An exposed beta strand poses two chemical problems for a binder. Its backbone offers hydrogen bonds only to a partner that lines up closely, and the side chains around it, some oily and some charged, each need suitable company once water is pushed aside. The site considered here, on the pre-mRNA-splicing factor CWC24 from Vairimorpha, combined such a strand with a neighboring helix and loops.

The target sequence, which may be one domain of the protein, was: MEHKTICTPFNKTGYCKYGDACKYSHIRINTQSLENICPICRLKISSAVFTNCNHEYCKECITESKDALEKCVFCGEETHGIFYKK

The starting design was a 71-residue minibinder: SNSSPIEIIVVMEITDGKNKKKRIGLMIKEATPEKFEEVAEEAIKEAGEYAEEFAKKVEIAKKLLEKILNS

Predicted starting complex, target first:
Amino acid sequence: MEHKTICTPFNKTGYCKYGDACKYSHIRINTQSLENICPICRLKISSAVFTNCNHEYCKECITESKDALEKCVFCGEETHGIFYKK
Amino acid sequence: SNSSPIEIIVVMEITDGKNKKKRIGLMIKEATPEKFEEVAEEAIKEAGEYAEEFAKKVEIAKKLLEKILNS
Repeated sequence: MEHKTICTPFNKTGYCKYGDACKYSHIRINTQSLENICPICRLKISSAVFTNCNHEYCKECITESKDALEKCVFCGEETHGIFYKK
Repeated sequence: SNSSPIEIIVVMEITDGKNKKKRIGLMIKEATPEKFEEVAEEAIKEAGEYAEEFAKKVEIAKKLLEKILNS
């Protein structure tokens, strides 16, 4: 089966009247990450580091997170354990 | 004051023979290509039996630093 488009009602509100019968992907894109919220600790980032795909994390959280040492939580691109601060 | 210096962090998690997890890595707070090379060479040496795997990550980090500095 081919990859399907995101279900807009579910993406915006977390609700879709078709539930499990929906033909579209039930994924919520978290626009709150654009407000410098760390996806690991869910707190406002105070000491930012960036992945090679330029997504922002807390320095402490990224260096202790097993998941982030492999792949970016936002986009899934490999991090290779490499982070930088500007 | 000058522009902000670039800080590079490379972390690798390893597991010893009894499931003890260790982290090895380097952090350079004022990264230039020259300083990165000096610090990286020492960190690879300290990685011991993991030096080859760590050197691969260091090479990727060097390319990232060059990209950042050329942007």

All structures and binding outcomes here were computed, and none was measured in an assay. In each trial, a script made one or two changes to the parent sequence, meaning the best design up to that point.

In the starting model, the binder's first strand ran along the target's strand, with binder E7, I9 and V11 making backbone hydrogen bonds to target K85, F83 and G81. The binder's second strand faced the target's helix, while its second helix covered target H80, I82 and Y84.

Trial 1 changed I to W at position 8 and R to H at position 23, and the variant was a poorer predicted binder. Binder I8 had only grazed target F83 and Y84, whereas R23, on the second strand, had hydrogen bonded to the backbone of target T63 and E64. The variant could not be placed reliably. Histidine may have been too short or tryptophan too bulky, but the two effects could not be separated.

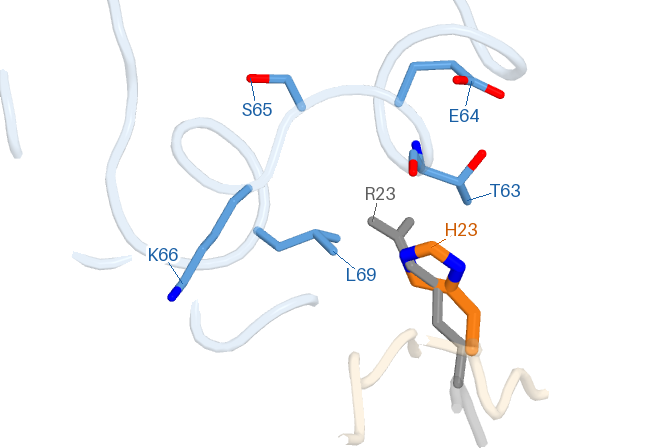
R to H at binder position 23 is shown near target T63, E64 and S65, with the old side chain gray, the new one orange and target residues blue. Throughout, dashed lines are the polar contacts of just the one model drawn; the text goes by what most predictions agree on, which may be fewer bonds.

Trial 2, E to A at position 7 with R to A at position 23, underperformed in silico. Binder E7 had formed a salt bridge with target K59, and a methyl group can replace neither that charge nor the hydrogen bond donors of binder R23. No dependable model of the complex emerged, so the loss of these polar contacts was only a likely explanation.

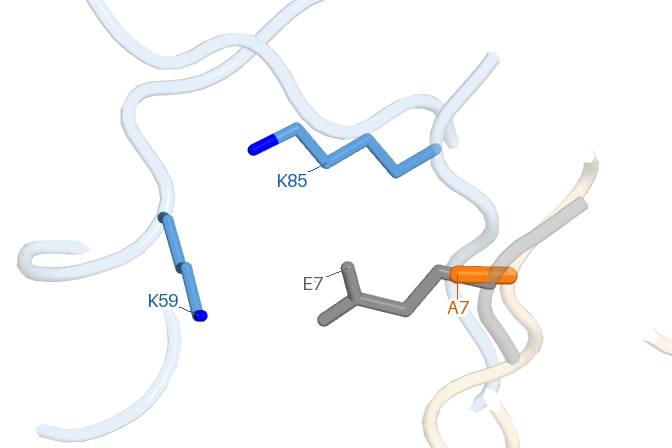
E to A at binder position 7 is shown with target K59 and K85.

In trial 3, V to Y at position 11 and A to R at position 61 were predicted to destabilize the complex severely. Both original side chains were small and rested on hydrophobic partners, binder V11 on target L69 and binder A61 on target I82. The new binding arrangement was uncertain, but either larger residue could have crowded the interface.

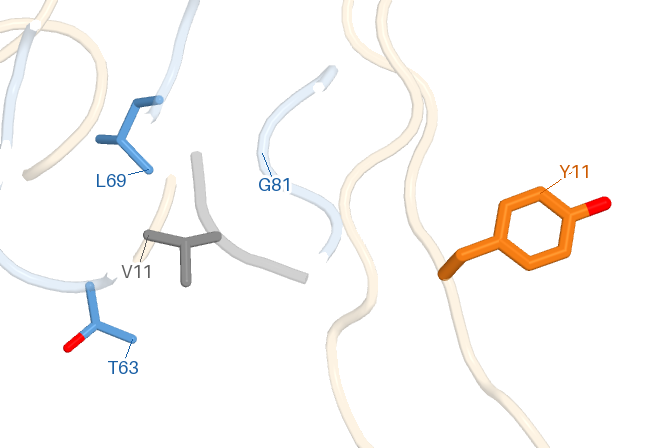
V to Y at binder position 11 is overlaid on the earlier design's pose, beside target T63, L69 and G81.

Trial 4 changed V to L at position 11 and gave a better predicted binder. Leucine kept valine's backbone bond to target G81 and its contact with L69, and also reached I62 and T63 on the target's helix. Binder R23 gained hydrogen bonds to the backbone of target I62 and S65. The extra carbon probably filled space that valine had left open. This variant became the parent sequence.

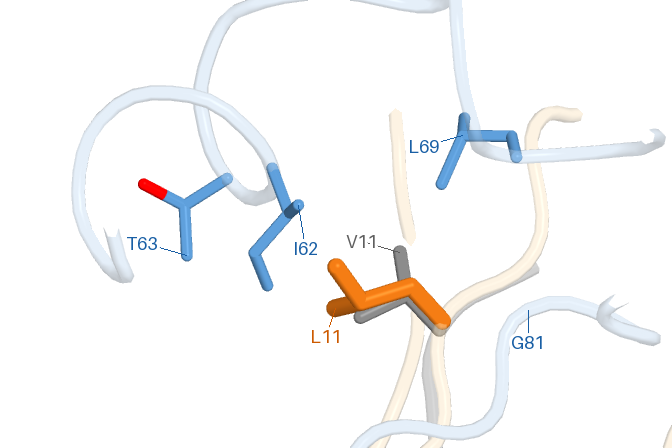
V to L at binder position 11 is shown among target I62, T63, L69 and G81.

Trial 5 combined K to R at position 57 with I to L at position 68, both in the second helix, and outperformed the parent sequence in silico. Like lysine, arginine hydrogen bonded to the backbone of target H80, but it also lay against that residue and formed a salt bridge with target E70. Binder L68 stayed on target Y84, while binder I6 lost contact with target K86. The salt bridge was a plausible source of the gain, though neither change was isolated. Both were carried forward.

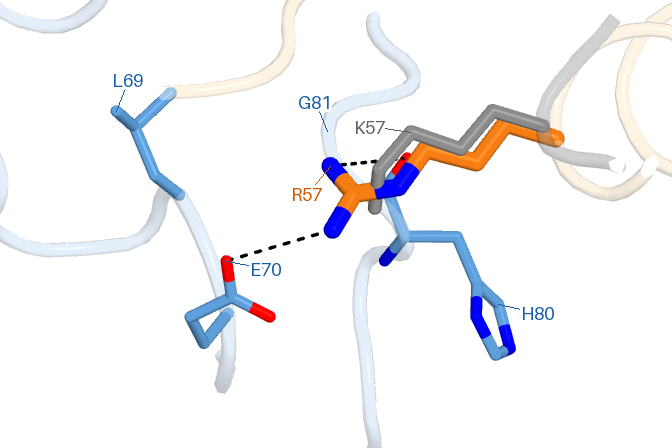
K to R at binder position 57 is shown with target L69, E70, H80 and G81.

Trial 6, S to N at position 71, left predicted binding about the same. Neither residue held a steady contact with the target from this position at the binder's tail, and serine was retained.

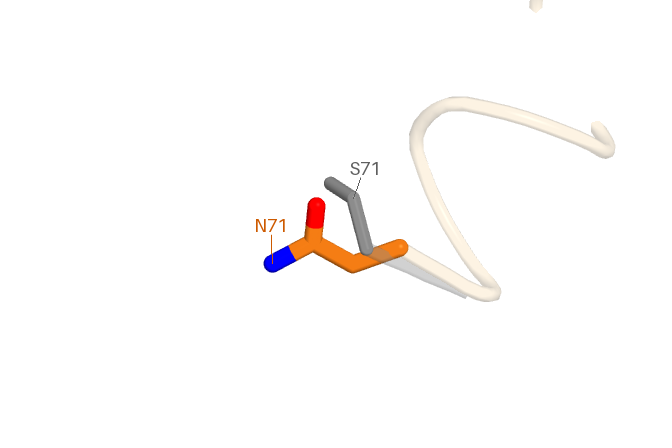
S to N at binder position 71 is shown, with no target residue near enough to draw.

Trial 7 changed I to F at position 60 and roughly matched the parent sequence in silico. Isoleucine had touched both H80 and I82 of the target, while phenylalanine rested only on H80. Binder K29 also came near the similarly charged target K59. The ring brought no apparent advantage and was not kept.

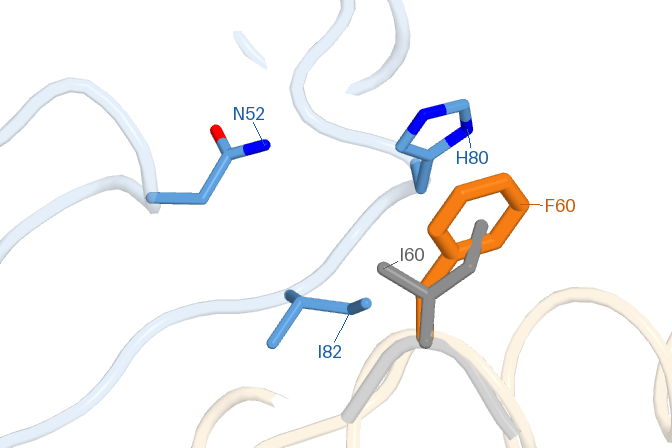
I to F at binder position 60 is shown beside target N52, H80 and I82.

In trial 8, M to E at position 27 was predicted to leave the stability of the complex essentially unchanged. Methionine had lain against target K59, and glutamate formed a salt bridge with it, while binder K29 again approached that lysine. Lysine has both a hydrocarbon stem and a charged tip, so one useful contact may have replaced another. The parent sequence kept methionine.

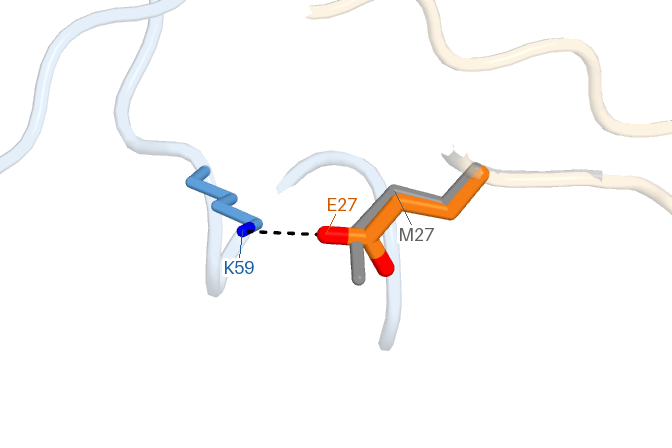
M to E at binder position 27 is shown with target K59.

Trial 9 made two changes, S to E at position 4 and E to W at position 7, and yielded a poorer predicted binder. Binder position 4 went from no steady contact to merely brushing target K86. Tryptophan preserved the backbone bond to target K85 but gave up the salt bridge to K59, and the bridge from binder R57 to target E70 also vanished. New packing on target F83 and Y84 apparently did not compensate.

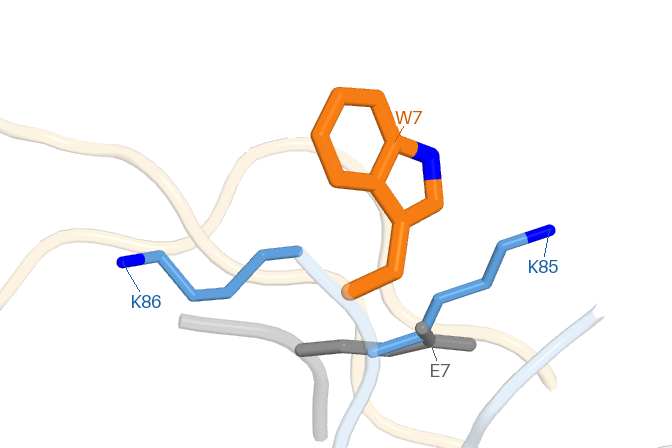
E to W at binder position 7 is shown near target K85 and K86, with the old binder overlaid on the new pose.

Trial 10, A to G at position 61 with E to L at position 66, was predicted to stabilize the complex. Glycine made less contact with target I82 than alanine had, and position 66 had no steady target partner before or after. Elsewhere, binder L68 gained a backbone hydrogen bond to target K86, and binder I9 lost contact with target I62. These contacts did not clearly explain the result, particularly as glycine usually costs a helix some stability. Both changes entered the parent sequence.

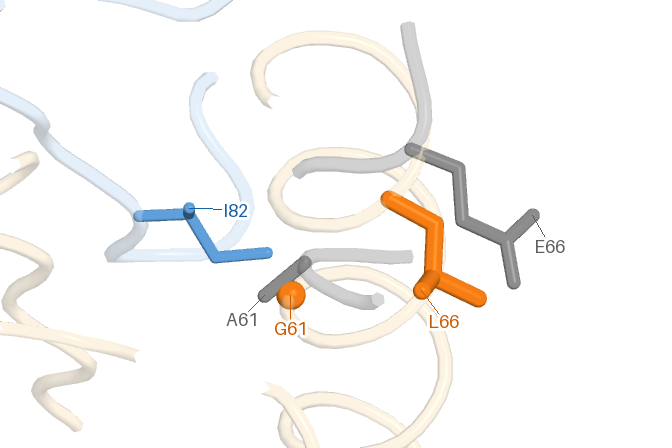
A to G at binder position 61 and E to L at position 66 are shown with target I82.

Trial 11 changed G to I at position 61, producing a far poorer predicted binder. Glycine had sat just within reach of target I82, and the isoleucine variant had no reliable placement. A branched side chain probably did not fit between the binder's helix and the target's strand.

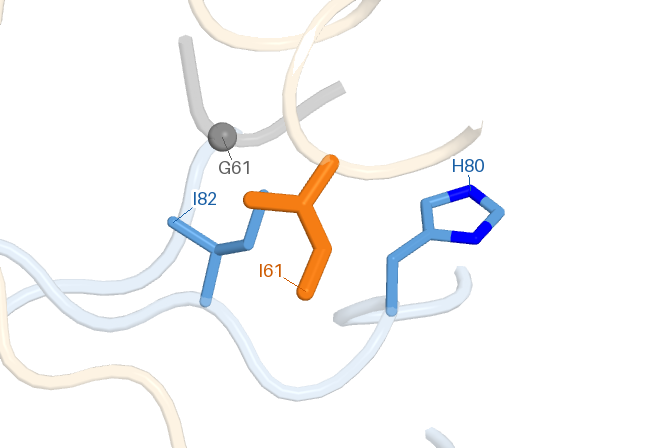
G to I at binder position 61 is shown beside target H80 and I82.

In trial 12, R to T at position 23 together with L to F at position 68 underperformed in silico. Arginine had hydrogen bonded to the backbone of target I62, T63 and S65, whereas threonine bonded only to that of K66. Phenylalanine still lay on target Y84, but the bonds from binder positions 68 and 71 to target K86 disappeared. Arginine suits the free carbonyls at the end of a helix, so its removal may have mattered, although either change could have been responsible.

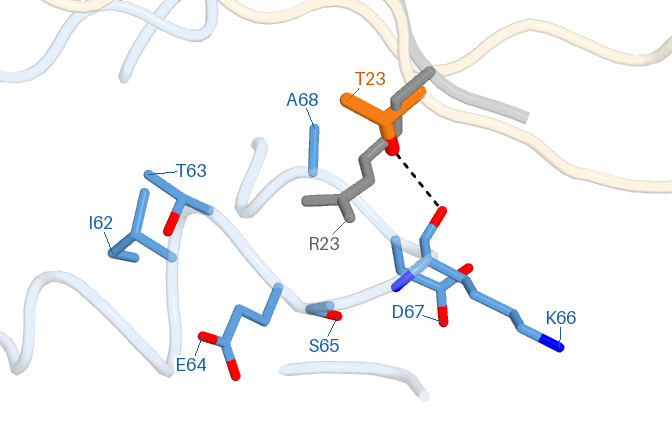
R to T at binder position 23 is shown along target residues I62 through A68.

Trial 13 changed I to S at position 9 and V to S at position 10, and was predicted to destabilize the complex. Binder S9 retained both the backbone bond and the contact with target F83, but S10 only skimmed target I82, which valine had covered. Isoleucine and valine favor strand geometry and bury more hydrophobic surface than serine, so both shape and packing may have suffered.

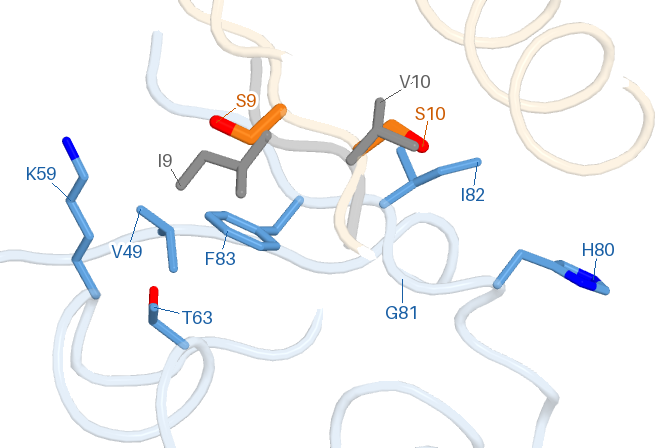
I to S at binder position 9 and V to S at position 10 are shown with target residues including K59, I82 and F83.

Trial 14, L to D at position 68, underperformed by a wide margin in silico. Aspartate formed a salt bridge with target K86 but gave up leucine's packing on target Y84, and binder S71 lost its hydrogen bond to target K86. The charge pair was apparently a poor substitute for hydrophobic cover over the tyrosine ring.

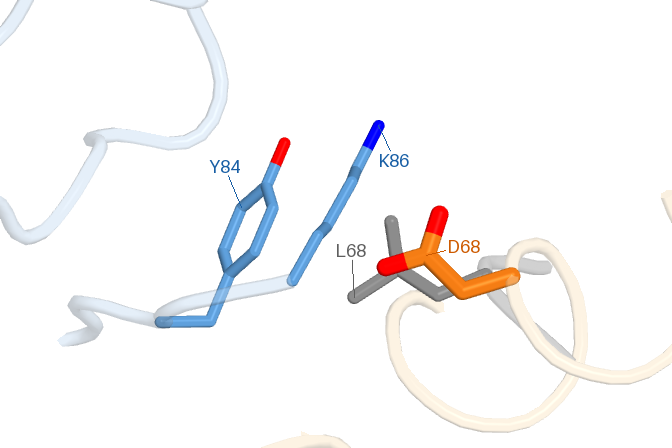
L to D at binder position 68 is shown with target Y84 and K86.

Trial 15 paired R to S at position 23 with G to M at position 61, and the result was a much poorer predicted binder. No trustworthy arrangement of the complex was found. Serine was unlikely to span the target backbone as arginine had, and methionine may have crowded target I82, in keeping with the result for isoleucine alone at binder position 61.

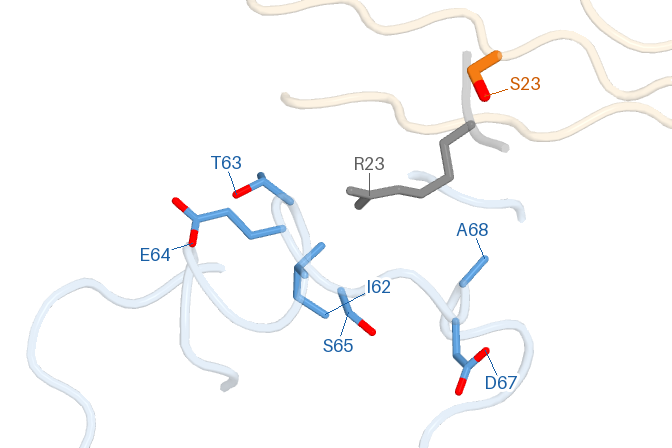
R to S at binder position 23 is shown near target I62, T63, E64 and S65.

In trial 16, R to N at position 57 was predicted to destabilize the complex. Asparagine kept the hydrogen bond and packing with target H80 but lost the salt bridge to target E70. This supported a role for a long, positive side chain here, although binder L68 also lost its backbone bond to target K86.

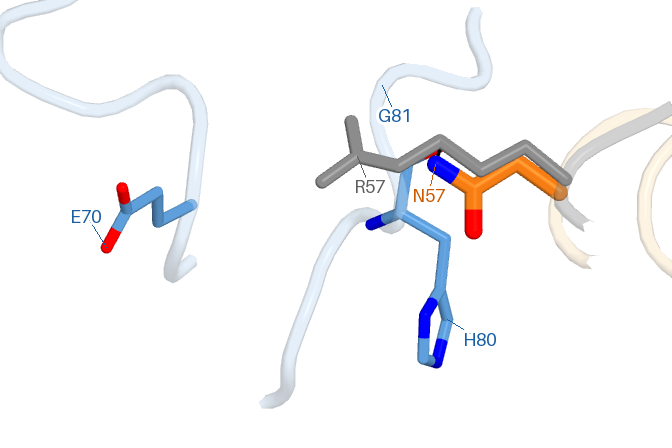
R to N at binder position 57 is shown with target E70, H80 and G81.

Trial 17 changed E to D at position 13 and outperformed the parent sequence in silico. Both acids sat near the negatively charged target D67, but aspartate also rested against target A68 and hydrogen bonded to its backbone. Binder K21 gained a bond to the backbone of target K66, and binder R23 reached target A68, while binder R57 lost its bond to target H80. The shorter side chain seemed to fit this loop more closely despite the remaining repulsion, and the change was kept.

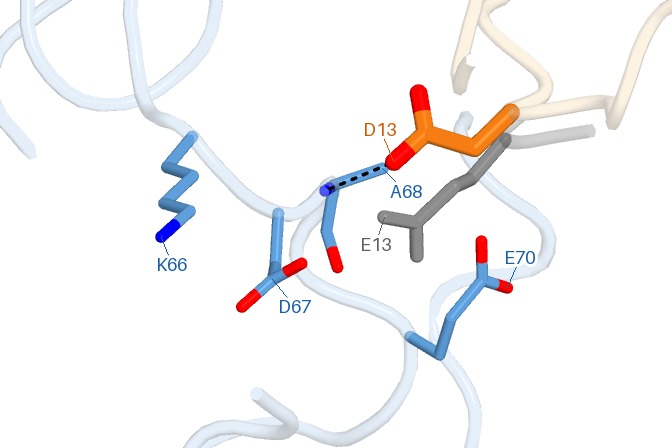
E to D at binder position 13 is shown beside target K66, D67, A68 and E70.

Trial 18, L to V at position 11, was predicted to destabilize the complex greatly. Valine maintained the backbone bond to target G81 but touched L69 and G81 in place of I62, and binder D13 lost its contacts with target A68. Together with trial 4, this suggested that leucine's reach mattered and might also help position nearby residues.

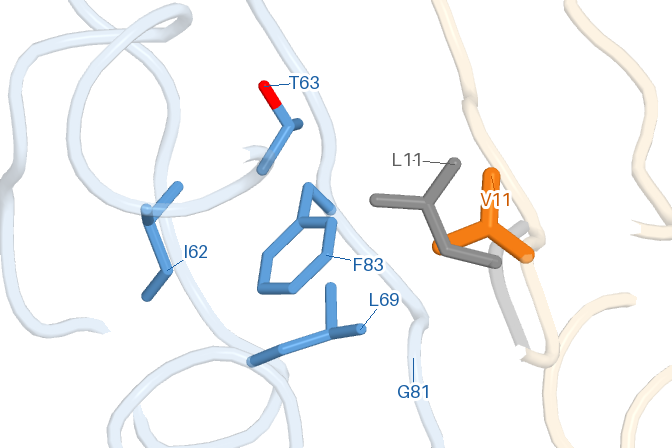
L to V at binder position 11 is shown among target I62, T63, L69, G81 and F83.

Trial 19 changed E to F at position 7 and gave a far poorer predicted binder. Glutamate had paired with target K59 while its backbone bonded to target K85, and the variant could not be positioned with confidence. Like alanine and tryptophan before it, phenylalanine lacked the negative charge, which was the simplest shared explanation.

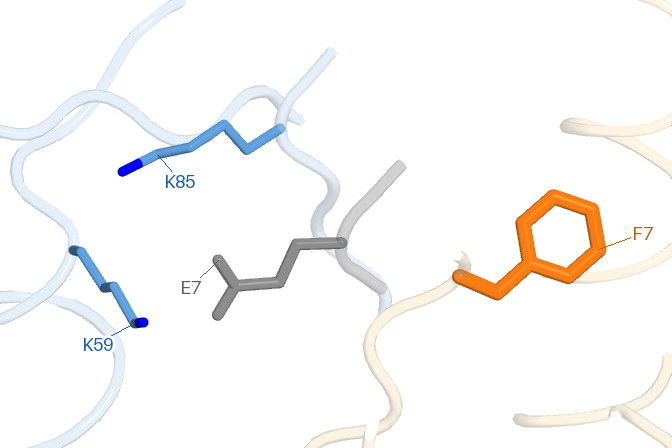
E to F at binder position 7 is overlaid on the earlier design's pose, near target K59 and K85.

The best design overall came from trial 17. It carried L11, D13, R57, G61, L66 and L68, and was a far better predicted binder than the starting design, with a confidently modelled interface.

Its sequence was: SNSSPIEIIVLMDITDGKNKKKRIGLMIKEATPEKFEEVAEEAIKEAGEYAEEFAKRVEIGKKLLLKLLNS

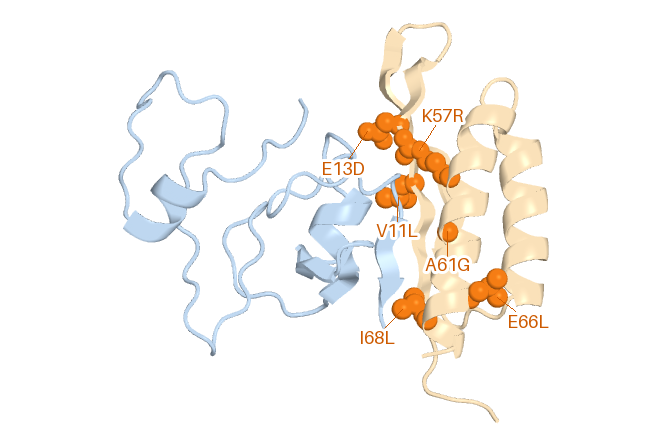
The whole final complex is shown with the target pale blue, the binder pale orange and side chains that differ from the start as orange spheres.

For this target, the predictions favored a binder strand paired with target G81, F83 and K85. Along that strand they favored glutamate at position 7 for target K59, branched hydrophobic residues at 9 and 10 for target F83 and I82, leucine at 11 to reach target I62, and aspartate at 13 against target A68. Arginine at binder position 23 suited the backbone at the end of the target's helix, though it was only ever replaced alongside another change. On the binder's second helix, they favored arginine at 57 for target E70, a very small residue at 61 opposite target I82, and an aliphatic residue such as leucine at 68 over target Y84.

Binder positions 27, 60 and 71 each tolerated the one alternative tried. The changes to avoid, according to the predictions, were removing the charge at 7, putting serines at both 9 and 10, shortening the side chain at 11 or 57, adding bulk at 61, and trading hydrophobic packing at 68 for a salt bridge.